Designing a minibinder against PapB

The surface that the binder covered on PapB, the major pilus subunit operon regulatory protein of Enterobacterales, was made of helices and their adjoining loops. It mixed lysines and arginines with polar, aromatic and aliphatic side chains.

Target sequence: MTIQSLSNIFSCAHRLIPGNTNQEHLRLLIDISTIRSDKIINALNDYFVLGESRANVCEKYNVNQGYLSLKIRELQGLSAQVYNLFPYYA

Starting binder, 83 residues: RKEEIKEAVERVRELAEEHGDEIRERLRQLDENDDEDGGDEEDLEEMFDAMPSFTEEDIEEIDDDDTSFIEFVEFVERLIEES

Predicted starting complex, target first:
């Protein structure tokens, strides 16, 4: 048993999985965010929905990798917030 | 609004020039302490390292009301100001 496998167990509930994220799910999260740049949105779709690497999407859309990483973190945080709010609306 | 973003980029560039090694060390320690998050490509040090290299085009692509960007810059500033 490795530390990495334990981390995966503890972080799975609200994490957007690159390559395994539903397109409408991502669209809705982006809608409640402040993200409006088409280049950034396209990179996020390729990353989360299609599973392309960060390096590839940054080259493809000419976006800064650190800025994209910040946006990835933002969406993961929004996903966690929505996950935590869901019981109060269900 | 865009001016706030430009000012934030200038602030992080100055921090990287004057305190970059210290900031990187502190962010590296935070990343190691946050192994619970399981974040593979969202390391704080990596995000900081990329910001001084922002081009004018990169700045134009940052949305005017990007509060997450501003908050990250302010977080980095607090790391130094409280040391």
């Amino acid at each position: 048993m490795t530390i990495q496998s334990l981390s995966n167990i503890f972080s799975c509930a609200h994490r957007l999985i690159p390559g395994n994220t539903n397109q409408e799910h991502l669209r809705l999260l982006i809608d409640i965010s402040t993200i409006r740049s088409d280049k950034i949105i396209n990179a996020l779709n390729d990353y989360f929905v299609l599973g392309e690497s960060r390096a590839n999407v940054c080259e493809k859309y000419n976006v800064n990798q650190g800025y994209l990483s910040l946006k990835i973190r933002e969406l993961q945080g929004l996903s966690a917030q929505v996950y935590n709010l869901f019981p109060y609306y269900a | 609004r865009k001016e706030e973003i430009k000012e934030a980029v200038e602030r992080v560039r100055e921090l990287a020039e004057e305190h970059g090694d210290e900031i990187r060390e502190r962010l590296r320690q935070l990343d190691e302490n946050d192994d619970e998050d399981g974040g593979d490509e969202e390391d704080l040090e990596e995000m900081f390292d990329a910001m001084p290299s922002f081009t004018e085009e990169d700045i134009e692509e940052i949305d005017d009301d990007d509060t997450s960007f501003i908050e990250f810059v302010e977080f980095v500033e607090r790391l130094i100001e409280e040391s």

All structures and outcomes here were computed from modelled interfaces, and none was measured. Each step made swaps in the baseline, meaning the best binder up to that point.

In the first step, p.Glu41Tyr and p.Asp66His in the binder were expected to lower affinity for the target. The variant could not be placed reliably. Glu41 had hydrogen-bonded through its backbone to target Arg54 and Ser69, while Asp66 had hydrogen-bonded to target Tyr67 and formed a salt bridge with Lys71. Losing acids beside basic residues may have been the cost.

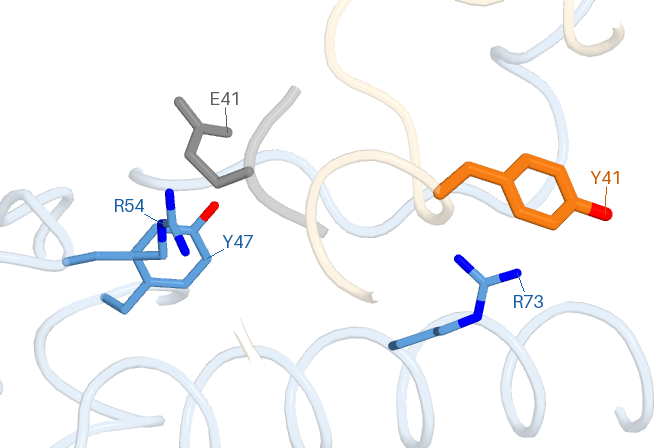
The p.Glu41Tyr swap near target Tyr47, Arg54 and Arg73, with the old side chain gray, the new one orange and target residues blue. Dashes in these pictures mark polar contacts in a single prediction; only those that persist from model to model count as bonds in the text.

When p.Asp35Lys and p.Ser68His went into the binder, predicted affinity fell, and no dependable pose emerged. Asp35 had no steady partner, but Ser68, in the binder's fourth helix, had hydrogen-bonded to target Glu74. Histidine may have been too bulky there, or the lysine unwelcome near a basic surface.

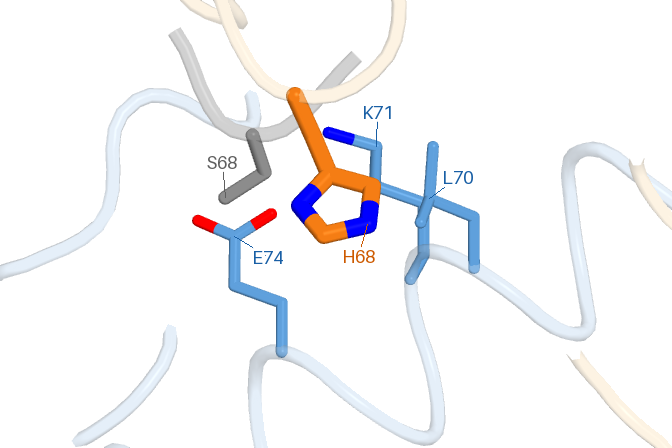
The p.Ser68His swap near target Leu70, Lys71 and Glu74.

Modelled binding for the p.Asp37Leu and p.Ala50Gly variant seemed stronger than for the baseline. Loop residue Asp37 had grazed target Ser11, Arg15 and Arg73, and leucine only brushed Ser11. Gly50 kept alanine's backbone hydrogen bond to target Asn64, and binder Ser53 gained a bond to that same asparagine. Removing the methyl perhaps let the chain settle there. Both swaps were kept.

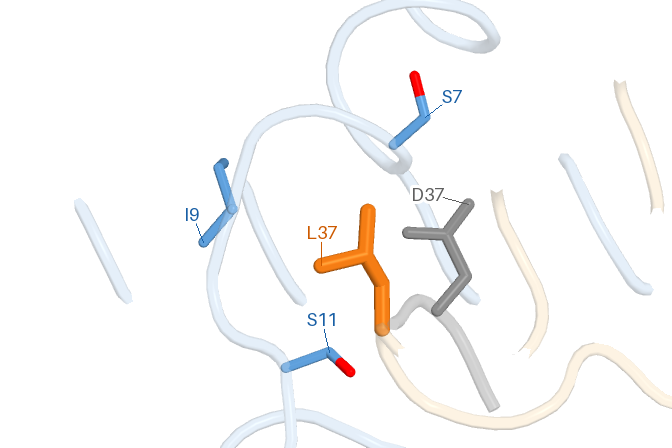
The p.Asp37Leu swap near target Ser7, Ile9 and Ser11.

The pair p.Asp40Glu and p.Glu42Met was expected to leave affinity about intact. Glu40 just reached target Arg15, and Met42 lay against target Arg73 where glutamate had lain against Ile72. Gains, including a salt bridge from binder Asp43 to target Arg54, apparently offset losses, including Ser53's new hydrogen bond. The baseline stood.

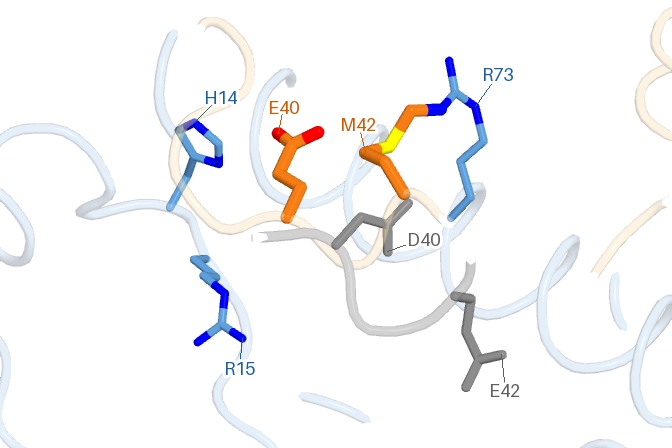
The p.Glu42Met and p.Asp40Glu swaps near target His14, Arg15 and Arg73.

With p.Phe69Ala and p.Glu71Tyr in the binder, predicted affinity dropped sharply and the pose became uncertain. Glu71 had made no steady contact, whereas Phe69 had rested on target Tyr67 and Leu70. Shrinking that ring to a methyl probably left a hydrophobic patch uncovered.

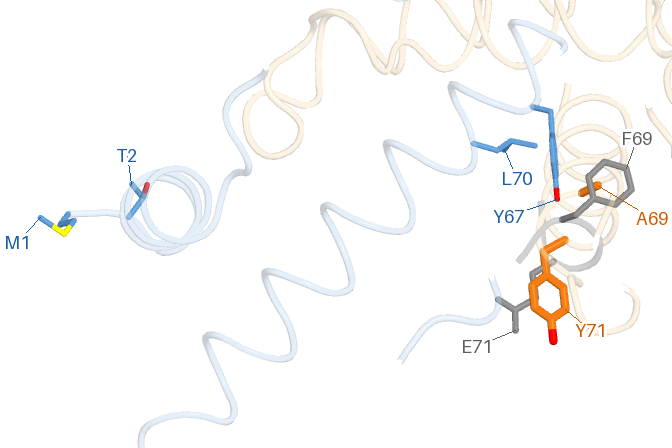
The p.Phe69Ala and p.Glu71Tyr swaps with target Met1, Thr2, Tyr67 and Leu70.

Computed binding for the p.Asp58Ile and p.Asp65Glu variant looked far weaker, with no reliable placement. Asp58 had only skimmed target Asn62 and Asn64, and Asp65 target Thr34. Such light contacts did not explain the size of the loss.

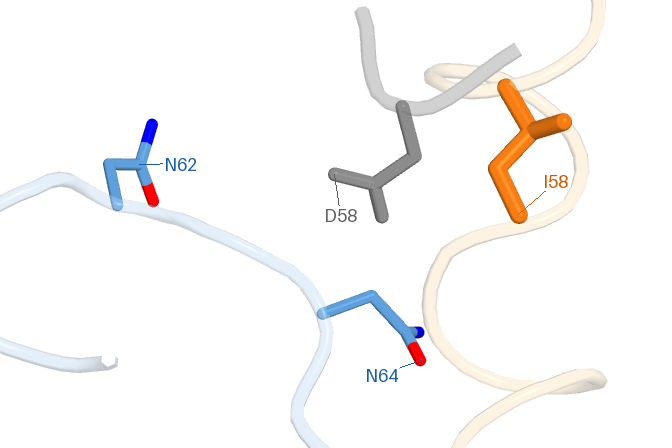
The p.Asp58Ile swap near target Asn62 and Asn64.

Together, p.Glu41Gln, p.Asp58Gly and p.Phe69Tyr were expected to lower affinity greatly. Again the model found no convincing pose. Glu41, by now hydrogen-bonded to target Tyr47, lost its charge; glycine may have loosened the binder's third helix; and the ring facing target Tyr67 and Leu70 acquired a polar hydroxyl. Any of these could have been responsible.

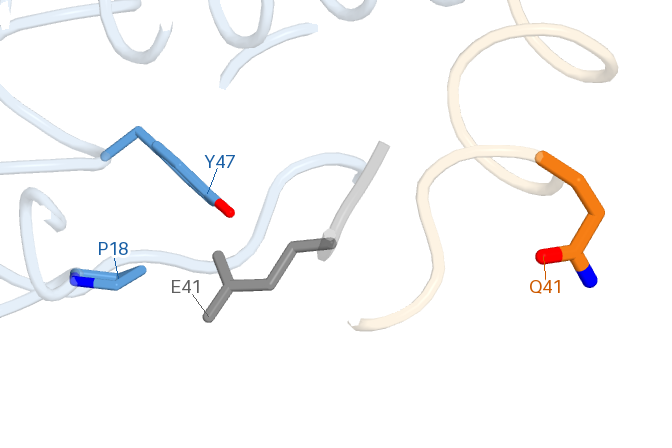
The p.Glu41Gln swap near target Pro18 and Tyr47.

When p.Asp34Glu and p.Glu42Gln were introduced, predicted affinity rose. Glu34 preserved aspartate's salt bridge to target Arg73, while Gln42 gave up the contact with target Ile72. Binder Asp43 paired with target Arg54 and binder Glu46 met target Gln65, although Glu41 and Met47 in the binder lost contacts. The same gains had appeared in the neutral fourth step, so they hardly explained the improvement alone. Both swaps joined the baseline.

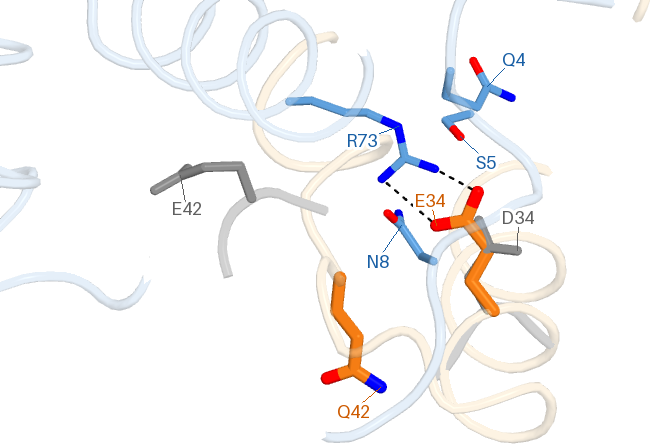
The p.Glu42Gln and p.Asp34Glu swaps near target Gln4, Ser5, Asn8 and Arg73.

Modelled binding for the p.Asp58Gln, p.Glu61Asp and p.Ile62Met variant came out above the baseline. Where aspartate had only skimmed, Gln58 hydrogen-bonded to target Asn62 and lay against both it and Asn64, as suits a longer side chain that can donate and accept hydrogen bonds. Asp61 added a salt bridge to target Lys39 and bonded to Ser37 through the backbone, and Met62 stayed on target Tyr67. Binder Ser68 also regained target Glu74, and binder Met51 reached target Gly66. All three swaps were carried forward, with the credit shared.

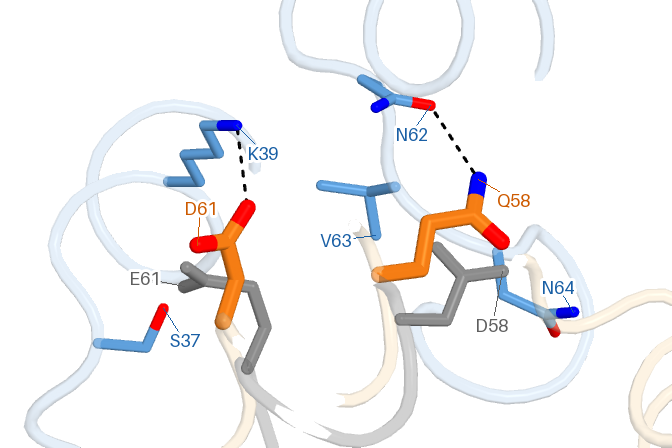
The p.Glu61Asp and p.Asp58Gln swaps with target Ser37, Lys39, Asn62, Val63 and Asn64.

In the binder, p.Met62Lys and p.Asp63Lys were expected to cut affinity severely. No trustworthy pose remained. Met62 had covered target Tyr67, and Asp63 had hydrogen-bonded to the backbone of target Arg36 and Ser37. Lysine cannot stand in for a carboxylate as an acceptor, and the added positive charge probably met repulsion from that arginine.

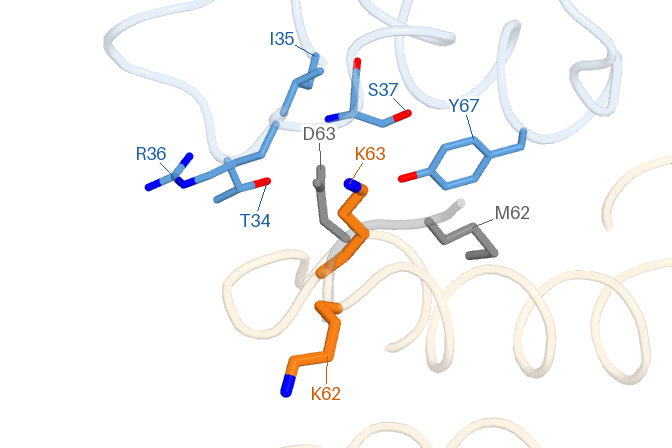
The p.Asp63Lys and p.Met62Lys swaps with target Thr34, Ile35, Arg36, Ser37 and Tyr67.

Once p.Leu44Phe and p.Ser53Glu were put in, predicted affinity fell a long way. Phe44 leaned on target Arg73 more fully than leucine had, but Glu53 lost serine's hydrogen bond to target Asn64, and the binder shifted. The extra packing apparently did not compensate, and the larger ring may itself have pushed the binder over.

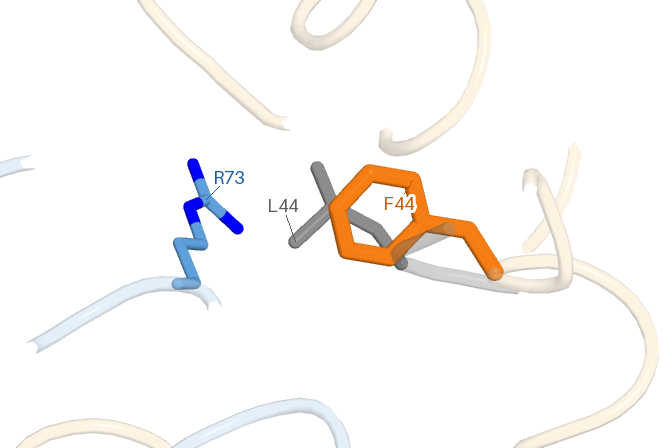
The p.Leu44Phe swap beside target Arg73.

Computed binding for the p.Asp43Ser, p.Glu57Arg and p.Gln58Lys variant seemed far below the baseline, and its placement was unreliable. Asp43 had formed a salt bridge with target Arg54 and Glu57 with target Lys39, and both Glu57 and Gln58 had hydrogen-bonded to target Asn62. Replacing attraction with likely repulsion near Lys39 was a plausible cause.

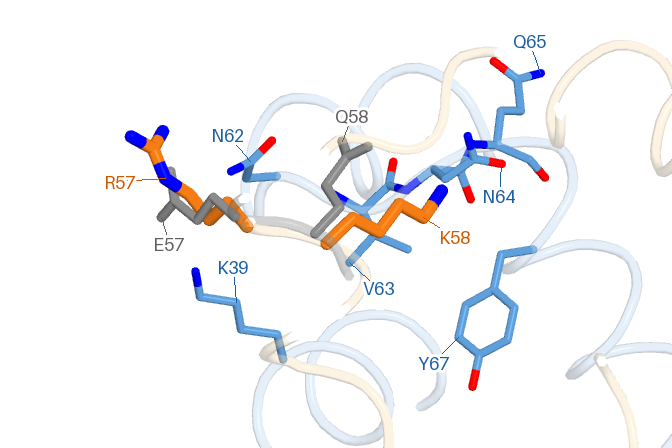
The p.Gln58Lys and p.Glu57Arg swaps near target Lys39, Asn62, Asn64 and Tyr67.

The swaps p.Phe54Trp and p.Phe69Glu were expected to weaken binding greatly. The model could not settle on a pose. Both phenylalanines had rested on target Tyr67, with Phe54 also against Asn64 and Phe69 against Leu70. Tryptophan may have been too large, and glutamate would have put a charge on a greasy patch.

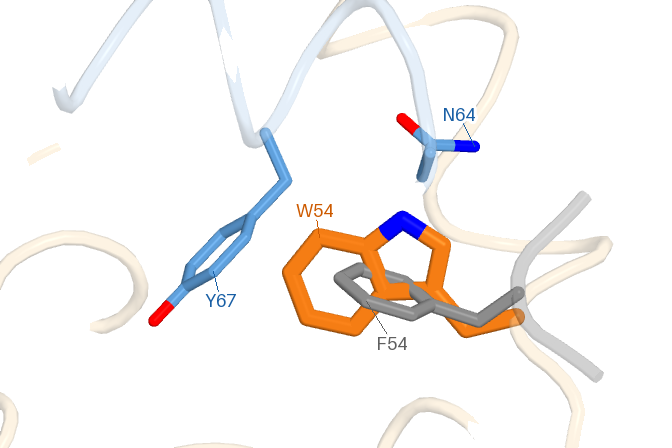
The p.Phe54Trp swap beside target Asn64 and Tyr67.

When p.Glu46Asp and p.Asp66Asn entered the binder, predicted affinity dropped steeply. Position 46 brushed target Arg54 and Gly66 both before and after. Asn66, however, lost the salt bridge to target Lys71 and the hydrogen bond to Tyr67; the pose moved, and binder Ser53 and Asp61 lost hydrogen bonds too. Since asparagine is nearly aspartate's shape, this suggested that the charge mattered, even with target Glu74 close by.

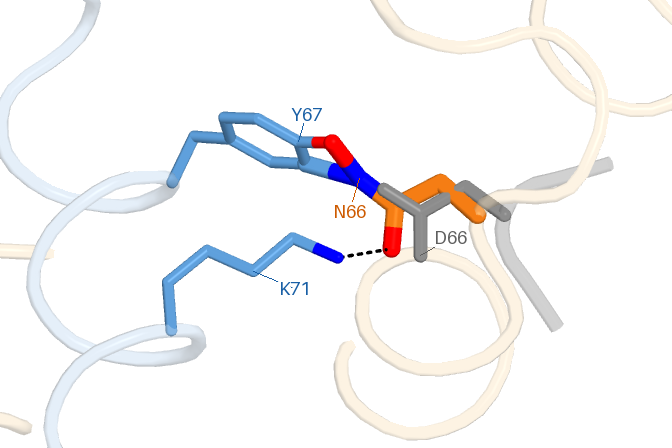
The p.Asp66Asn swap beside target Tyr67 and Lys71.

Modelled binding for the p.Asp63Tyr and p.Asp66Lys variant was much weaker than for the baseline. Neither new residue found a steady partner, so the links to target Arg36, Ser37, Tyr67 and Lys71 from these positions vanished. Binder Phe69 also came off target Leu70, hinting that the two aspartates had held their neighbors in place.

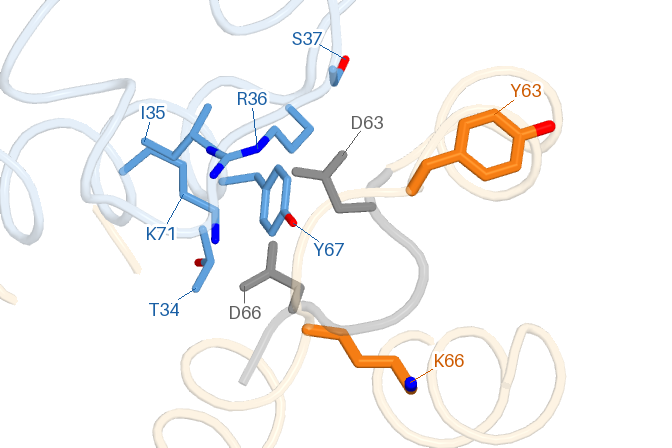
The p.Asp63Tyr and p.Asp66Lys swaps with target Arg36, Ser37, Tyr67 and Lys71.

The set p.Asp40Tyr, p.Glu46Ala and p.Gln58Lys was expected to reduce affinity heavily. The binder took a different pose. Tyr40 traded aspartate's salt bridge with target Arg15 for a hydrogen bond to target Tyr47 and packing against Arg54, Ser69, Ile72 and Arg73. Ala46 and Lys58 held nothing, and Gln58's bond to target Asn62 was gone. One well-connected side chain evidently could not make up for the rest.

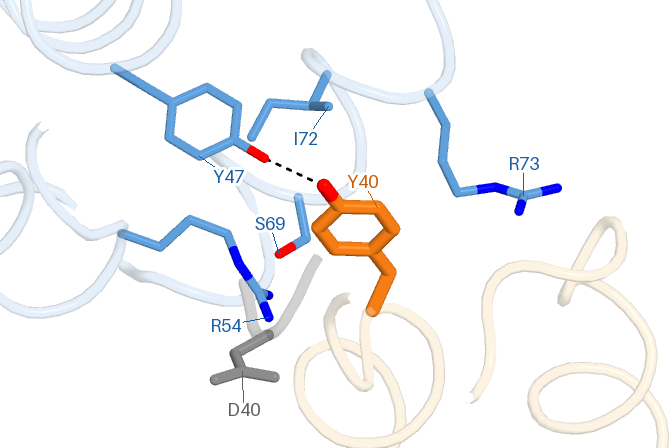
The p.Asp40Tyr swap with target Tyr47, Arg54, Ser69, Ile72 and Arg73.

With p.Asp63Pro and p.Phe69Met installed, predicted affinity fell markedly. Proline had no carboxylate to offer the backbone of target Arg36 and Ser37, and Met69 only grazed target Leu70, leaving Tyr67. Binder Asp61 also lost its bond to target Ser37. A flexible hydrophobic chain seemed a poor substitute for the ring, though the proline clouded that reading.

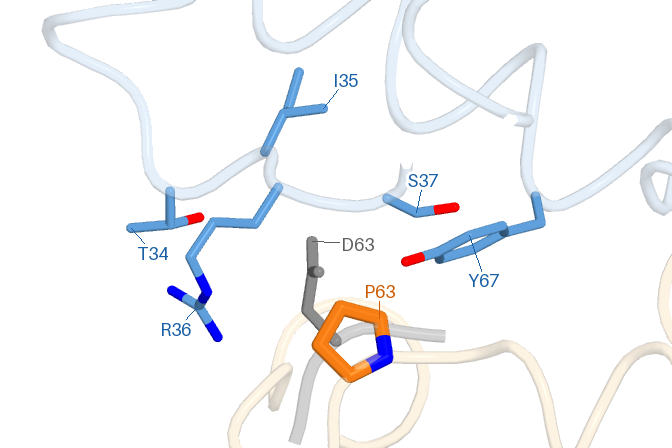
The p.Asp63Pro swap near target Ile35, Arg36, Ser37 and Tyr67.

Computed binding for the p.Arg1Ser and p.Thr67Pro variant seemed stronger than for the baseline. Position 1 had no steady contact either way, but Pro67 rested on target Thr34, where threonine had found no partner. Proline often suits the start of a helix and may have steadied the binder's fourth. Binder Glu41 regained target Tyr47, while binder Asp43 lost target Arg54. Both swaps were kept.

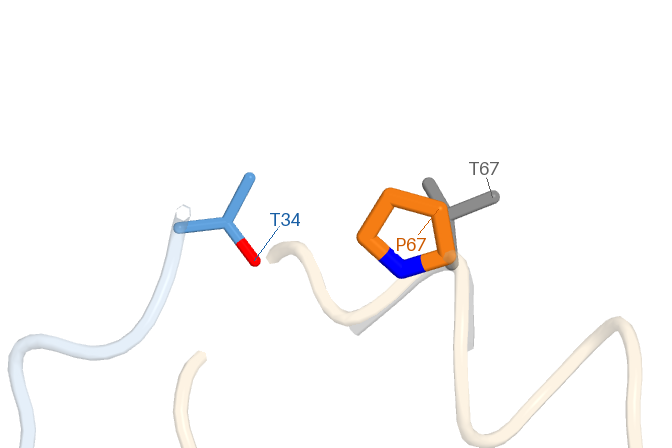
The p.Thr67Pro swap beside target Thr34.

That design was the best overall, with a confidently modelled interface and far better predicted binding than the start. It carried p.Arg1Ser, p.Asp34Glu, p.Asp37Leu, p.Glu42Gln, p.Ala50Gly, p.Asp58Gln, p.Glu61Asp, p.Ile62Met and p.Thr67Pro.

Final binder: SKEEIKEAVERVRELAEEHGDEIRERLRQLDENEDELGGDEQDLEEMFDGMPSFTEEQIEDMDDDDPSFIEFVEFVERLIEES

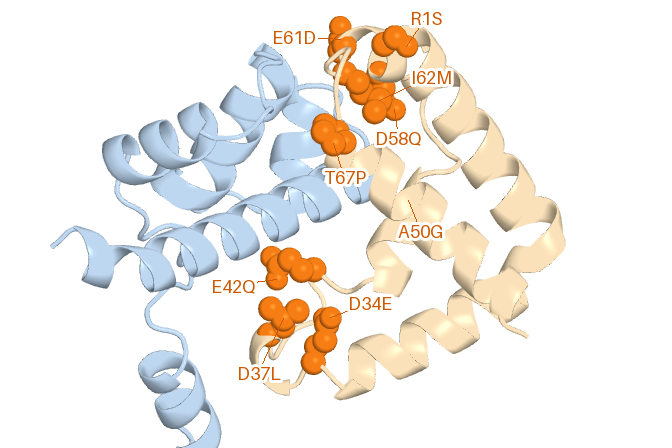
The final complex, with the target pale blue, the binder pale orange and side chains that differ from the start as orange spheres.

Because swaps always came in groups, the preferences at single positions remained inferences. The predictions favored a hydrophobic center, with binder Met47, Met51, Phe54, Met62, Phe69 and Phe72 covering the area around target Tyr67 and Leu70. Around it they favored acids facing the target's basic residues: binder Glu34 at Arg73, Glu46 at Arg54, Glu57 and Asp61 at Lys39, and Asp66 at Lys71, plus Asp63 against the backbone of target Arg36 and Ser37. Hydrogen bonds completed the rim, from binder Gly50's backbone and Ser53 to target Asn64, Gln58 to target Asn62, Glu41 to target Tyr47 and Ser68 to target Glu74.

The predictions disfavored every variant that replaced binder Asp63, Asp66 or Phe69, even conservatively, and every one that added lysine or arginine. They also argued against buying local packing with a bulky aromatic when the pose moved and the polar contacts were lost.